The target is ScpB, a subunit of the bacterial SMC-Scp complex.

Target sequence: MNLESQIESILFFKGEPVSVKQLATFLEKSEEEVETSIVSLKESLQKRGICLIKNDNKVMLGTSPENHDLIEKLKKDELSKDIGKAGLETLSIVLYRGPVRKSEIDYIRGVNSGSILRNLMIRGLIERKSDEKDQRSFLYVPTFDLLSFLGISELNELPEYEKVKTELEKAVEDEAQEKTIDEEISPEENN

Starting minibinder: MSKSQLLALLSIRLPAAIIRHYFNGGSKEELIKEAKEIVEEFLKENPEVSYEEAEKIFEKLFE

Co-folded model of the target and the binder:
């Protein structure tokens, strides 16, 4: 089995950057032999959908830059499926109403969003900050990575940003007014 | 759920479809069709919300 093929297999299996030294050690070859095979592998991958990426002393396989738009579309579709309808609802609230408290998210959604918020934070799509007005609570905001992923530089570039934001503000205000009205109970029952 | 809560829920389900469309790059016609289906299903599940109330929200977002 040739060295180029072995390197290709390792890089495909790892799916992350691997140093030339690590490859050389594992394959029991010199770093020079590995470097020569890496150059050959890079040339054999030209004009294909997969390419070899090299930075400093590390290499990995990646998708061809020529297919960037195709891959970005796939990434967006996969993310949408992974976070699901509930995730998209929660993400939309944070995008359009953020900075926002969990209690407001739960009110708008009608369910507890704790695990969904944790999941979105783990994915790096949202983050939470301490509320300056109430240090016991947290405010959720979009991350820079999310904005970059959506291809926008500012939140107001979101579709119908002002209209959606206004509707969500009304919903929260209406809930507060309803609670006030409900607390002014004057039920009188006659038998 | 109170009526205000139901209207808030509808007010976010429609933008969630917009974000999904933004992610997936579907046609505007497909987005509008999906949004109309969301409103129809919402009204079926929540008869206390009138068609006029739901249509008002839809028109503000999808004119």
């Amino acid at each position: 089995m040739n060295l180029e093929s072995q390197i290709e297999s390792i890089l495909f299996f790892k799916g992350e950057p691997v140093s030339v030294k690590q490859l050389a050690t594992f394959l029991e070859k010199s770093e020079e032999e590995v470097e020569t095979s890496i150059v050959s592998l890079k040339e054999s991958l030209q004009k294909r959908g997969i390419c070899l990426i090299k930075n400093d002393n590390k290499v990995m396989l990646g998708t061809s830059p020529e297919n960037h738009d195709l891959i970005e579309k796939l990434k967006k579709d996969e993310l949408s499926k992974d976070i699901g309808k509930a995730g998209l609802e929660t993400l939309s609230i944070v995008l359009y109403r953020g900075p926002v408290r969990k209690s407001e998210i739960d009110y708008i959604r009608g369910v507890n969003s704790g695990s969904i918020l944790r999941n979105l934070m783990i994915r790096g799509l949202i983050e939470r900050k301490s509320d300056e007005k109430d240090q016991r609570s947290f405010l959720y905001v979009p991350t820079f990575d999310l904005l970059s992923f959506l291809g926008i530089s500012e939140l107001n570039e979101l579709p119908e940003y002002e209209k959606v934001k206004t509707e969500l503000e009304k919903a929260v205000e209406d809930e507060a007014q309803e609670k006030t009205i409900d607390e002014e109970i004057s039920p009188e029952e006659n038998n | 759920m109170s009526k205000s809560q139901l209207l808030a829920l509808l007010s976010i389900r429609l933008p969630a479809a917009i974000i999904r469309h933004y992610f997936n790059g579907g046609s505007k016609e497909e987005l509008i069709k999906e949004a109309k289906e969301i409103v129809e299903e919402f009204l079926k599940e929540n008869p206390e919300v009138s068609y006029e109330e739901a249509e008002k929200i839809f028109e503000k977002l999808f004119e």

All structures and binding changes here are computed predictions, unconfirmed by measurement.

## Round 1: R13E/I18F

Binder R13 forms a salt bridge with target E89, and binder I18 rests against target P159. Does R13E/I18F bind more tightly or more loosely than the parent sequence, our best design so far?

Result: More loosely, by prediction, so the parent stays. No reliable pose emerges. Charge repulsion from E89 is plausible, but I18F may contribute.

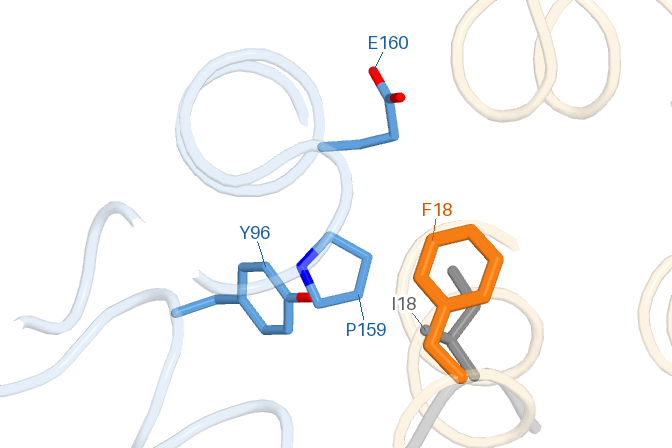
I18F near target Y96, P159 and E160, with the old side chain gray, the new orange and target residues blue. These views use one predicted model apiece and draw its polar contacts as dashes; a bond that most other predictions lack is treated as absent in the text.

## Round 2: S4K/I12H

Binder S4 touches target D174, while binder I12 nestles among target S92, I93, I108 and L168. What does S4K/I12H do to affinity?

Result: Predicted affinity is about unchanged, and neither mutation is kept. The lysine only grazes nearby acidic residues. Histidine retains the contacts except S92, suggesting that it fits this largely hydrophobic pocket.

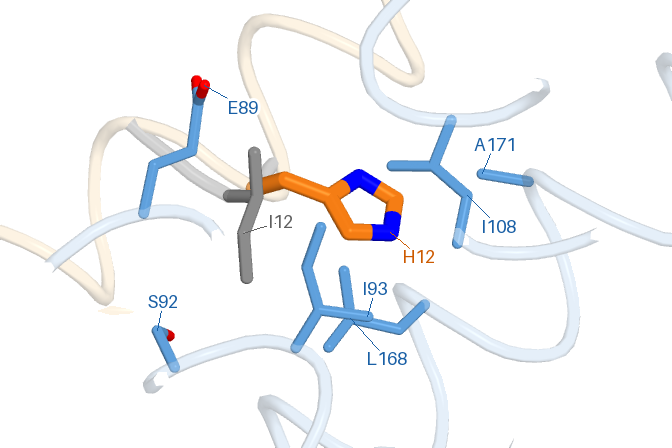
I12H among target S92, I93, I108 and L168.

## Round 3: S2A

Binder S2, just before helix 1, hydrogen-bonds to target E178. Could S2A give a tighter hold?

Result: No, the modelled hold stays similar, and the parent stands. Alanine makes no lasting contact, so that hydrogen bond probably matters little.

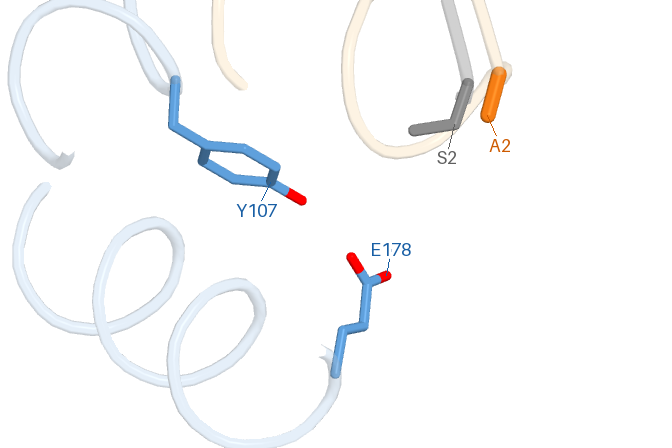
S2A near target Y107 and E178.

## Round 4: A16Y/L61I

Binder A16 lies against target L88 and E89; binder L61, in helix 3, meets target K163 and V164. Would dropping A16Y/L61I mean missing a better binder?

Result: No, predicted binding declines, and the pair is dropped. The pose is uncertain. Tyrosine may crowd a space suited to alanine, though its effect is not isolated.

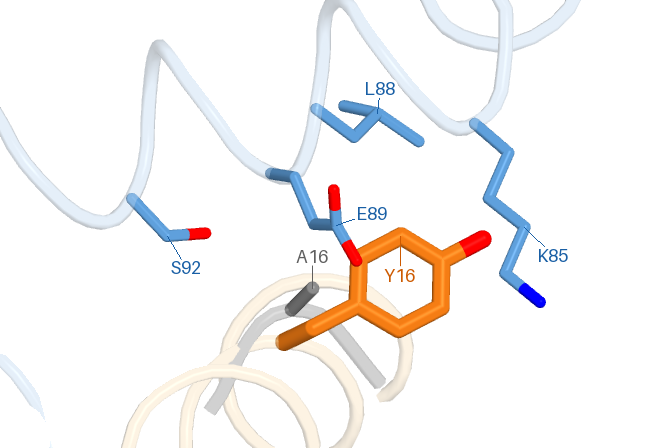
A16Y beside target L88 and E89.

## Round 5: L61V

L61V shortens the binder side chain touching target K163 and V164. How does it affect recognition?

Result: Computed recognition looks essentially the same, so leucine stays. Valine merely brushes target E160, and binder K60 loses its backbone hydrogen bond to target K163, apparently at little cost.

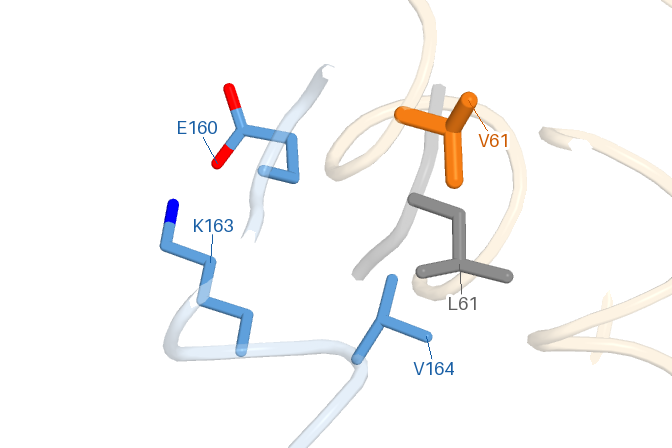
L61V near target E160, K163 and V164.

## Round 6: S2N/Q5M

Binder S2 hydrogen-bonds to target E178; binder Q5 leans on target Y107 and hydrogen-bonds to its backbone. Is binding tighter or looser with S2N/Q5M?

Result: Looser in the prediction, with no dependable pose; the parent remains. Since position 2 tolerates alanine, suspicion falls on methionine, which cannot replace glutamine's hydrogen bond.

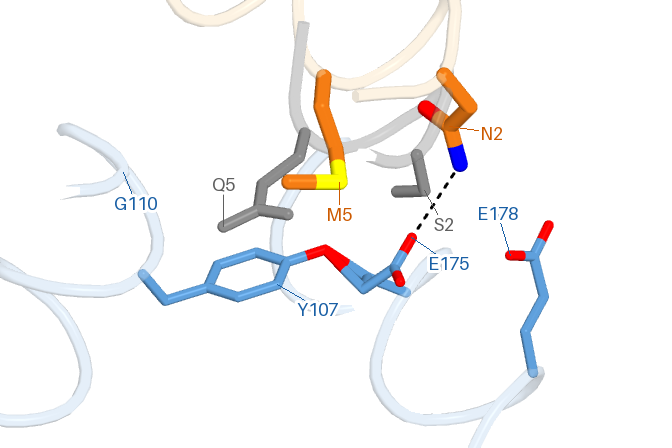
S2N/Q5M near target Y107 and E178.

## Round 7: S4Y/A16L

Binder S4 contacts target D174, and binder A16 contacts target L88 and E89. What happens to affinity with S4Y/A16L?

Result: Predicted affinity falls, and both are discarded. The new contacts are unresolved, but a second setback with a larger residue at 16 suggests limited room there.

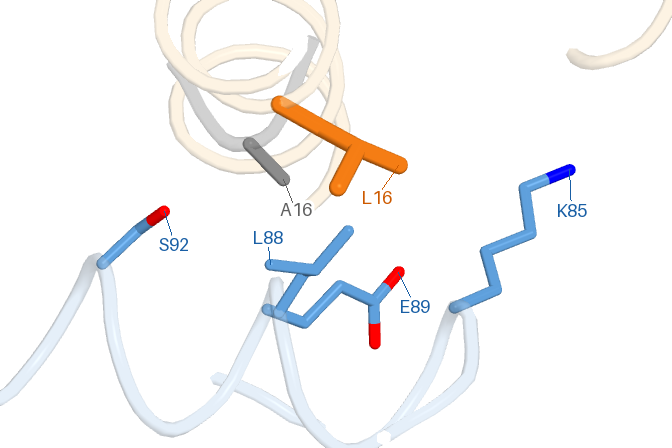
A16L beside target L88, E89 and S92.

## Round 8: L9W

Binder L9, in helix 1, lies against target R109. Could L9W strengthen the hold?

Result: No, the computed hold loosens, so leucine stays. Tryptophan can stack on arginine, but may be too bulky here; without a trustworthy pose, that remains an inference.

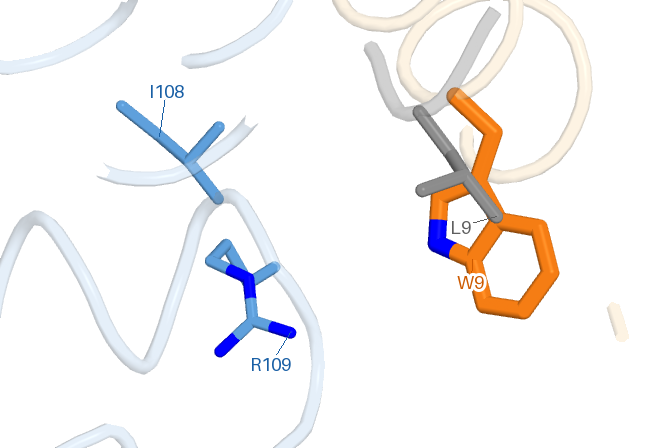
L9W near target I108 and R109.

## Round 9: F23H/L61F

Binder F23 spans target K76, L79, S80, F149 and L150, while binder L61 meets target K163 and V164. Would passing over F23H/L61F cost us a better binder?

Result: No, predicted binding is about equal, and the parent continues. Histidine keeps only K76 and F149; the new phenylalanine touches target E160 and V164. Binder L9 leaves target R109, and binder K60 escapes the like charge of target K170. Gains and losses may cancel.

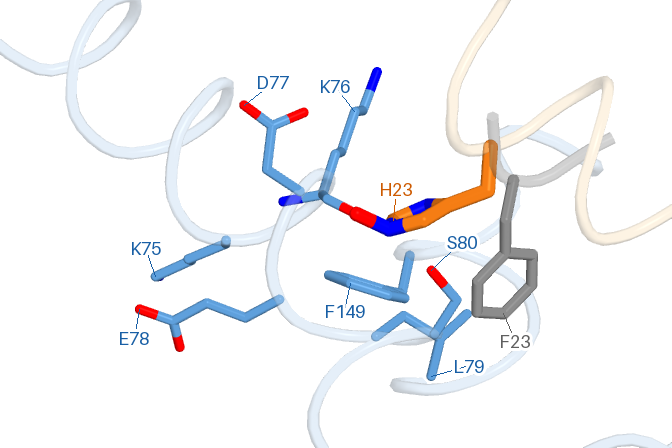
F23H near target K76, L79, S80 and F149.

## Round 10: S2E/I12W

Binder S2 hydrogen-bonds to target E178, and binder I12 occupies the pocket around target I93, I108 and L168. How does recognition respond to S2E/I12W?

Result: Modelled recognition suffers, no clear pose appears, and neither mutation survives. Tryptophan may overfill a pocket that accepts histidine, and glutamate may repel E178.

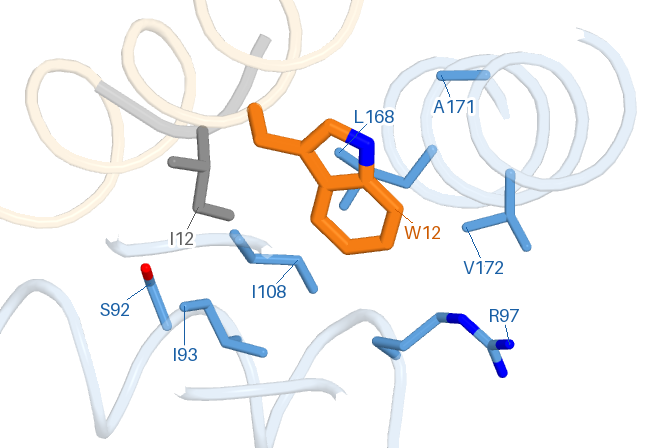
I12W among target S92, I93, I108 and L168.

## Round 11: P15A/R20E

In binder helix 1, P15 touches target V164 and R20 touches target L88. Does P15A/R20E bind more tightly or more loosely than the parent sequence?

Result: Far more tightly, by prediction, and it becomes the parent. Alanine keeps V164 and adds target Y96; glutamate still touches L88. Removing proline probably steadies the helix, while the contacts reveal no benefit from the charge reversal. Neither mutation can take sole credit.

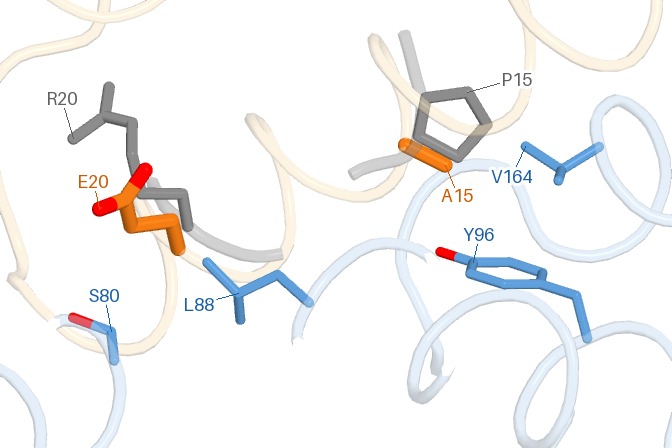
P15A/R20E near target L88, Y96 and V164.

## Round 12: L9W/I19N

Binder L9 now only skims target E89, I108 and R109; binder I19 rests on target Y96. What does L9W/I19N do to affinity?

Result: It sharply lowers predicted affinity and is rejected, with no convincing pose. L9W is already unfavorable alone, and polar asparagine probably sacrifices hydrophobic packing against Y96.

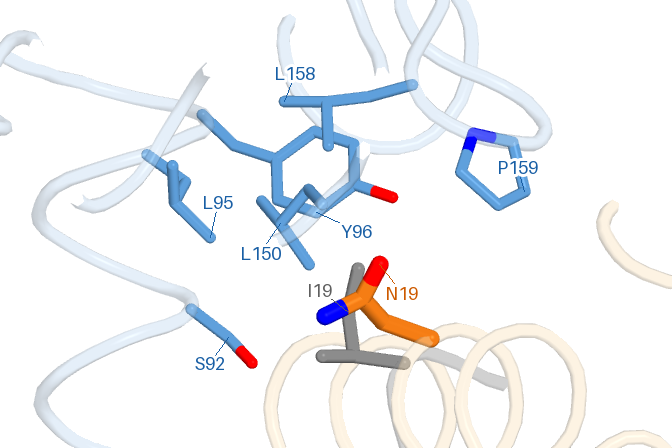
I19N laid onto the earlier design's pose, near target L95, Y96 and L150.

## Round 13: L61I

Binder L61 now sits against target E160 and V164. Could L61I tighten the hold?

Result: Yes, the predicted hold is tighter, and L61I joins the parent sequence. Isoleucine touches target V164 and E167, and binder A8 gains target I108. Its different branching may seat the binder better, which also points to A16Y as the trouble in round 4.

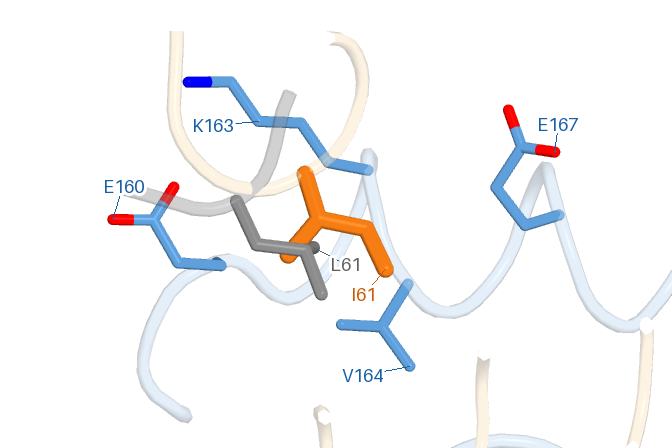
L61I near target E160, V164 and E167.

## Round 14: F23M/K60R

Binder F23 contacts target K76, L79, S80 and L150; binder K60 touches target E167, close to the target's positive K170. Would leaving out F23M/K60R mean missing a better binder?

Result: Yes, computed binding improves, and both are carried forward. Methionine keeps those contacts except S80. Arginine adds a salt bridge to E167, though K170 remains close, and binder I57 also reaches E167. The bridge may help, but so may methionine's flexibility.

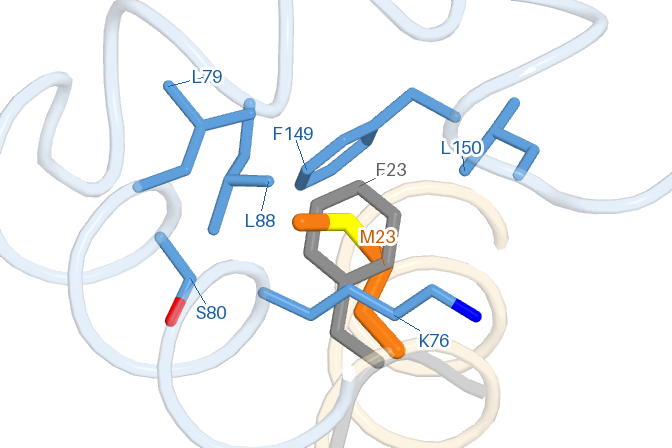
F23M near target K76, L79 and L150.

## Round 15: R13E/A15N

Binder R13 pairs with target E89, and binder A15 tucks against target Y96 and V164. What is the effect of R13E/A15N on recognition?

Result: Predicted recognition suffers greatly, so the parent stays. The variant cannot be placed reliably. As in round 1, glutamate may repel E89; asparagine may also fit poorly in alanine's snug site.

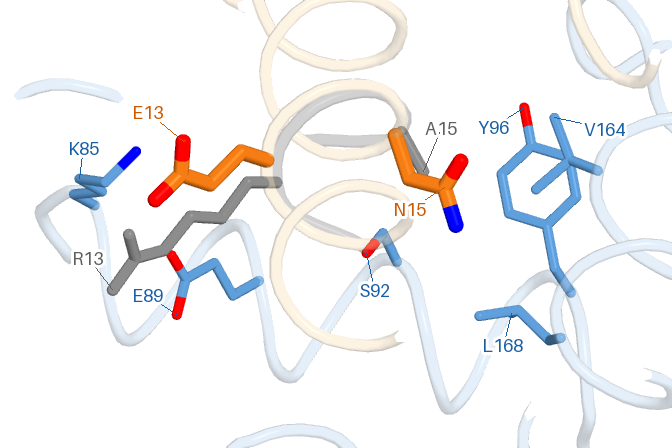
R13E/A15N near target E89, Y96 and V164.

## Round 16: M1D/I61V

Binder M1 touches target G110, and binder I61 touches target E167. Does M1D/I61V bind more tightly or more loosely?

Result: Neither; it is expected to bind about as well and is not adopted. Aspartate finds no stable partner and valine scarcely reaches the target. Binder Q5 gains hydrogen bonds with target Y107 and I108, perhaps compensating.

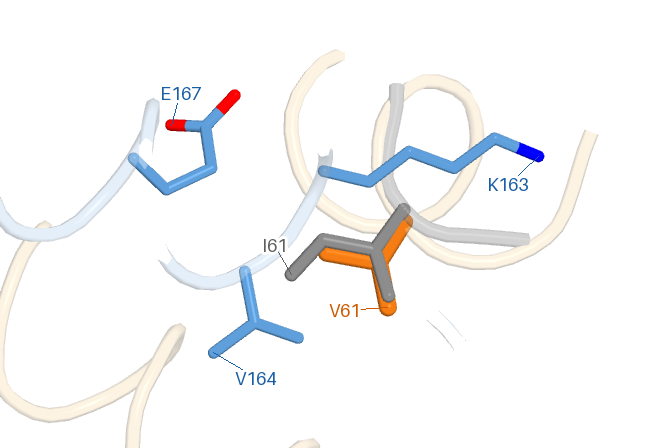
I61V near target K163, V164 and E167.

## What ScpB wants from a binder

The best design carries P15A/R20E/F23M/K60R/L61I and is predicted to bind far better than the start.

Final sequence: MSKSQLLALLSIRLAAAIIEHYMNGGSKEELIKEAKEIVEEFLKENPEVSYEEAEKIFERIFE

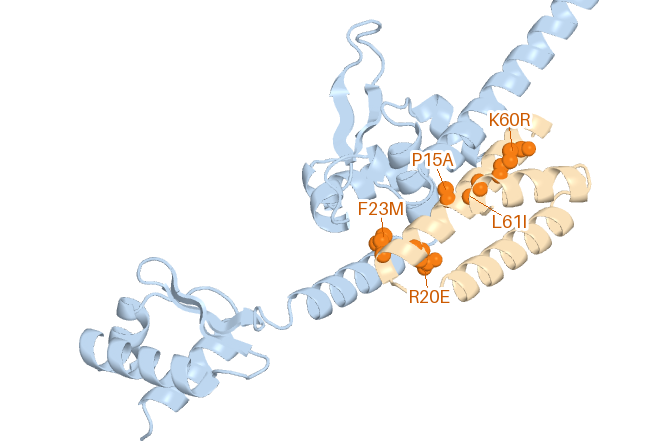
The final complex, with the target pale blue, the binder pale orange and mutated side chains as orange spheres.

The predictions favor an interface carried by binder helix 1, with medium-sized hydrophobic side chains: I12 among target I93, I108 and L168, I19 on target L95 and Y96, and M23 on target L79 and L150. They favor small alanines at binder positions 15 and 16, the former tested together with E20. Polar support comes from binder Q5 at the backbone of target Y107, and binder R13 opposite target E89. On helix 3, they favor arginine at 60 and isoleucine at 61, both against target E167.

They disfavor tryptophan at binder position 9. On the weaker evidence of paired mutations, they also argue against tryptophan at 12, bulk at 16, negative charge at 13, methionine at 5, proline at 15, and asparagine at 15 or 19.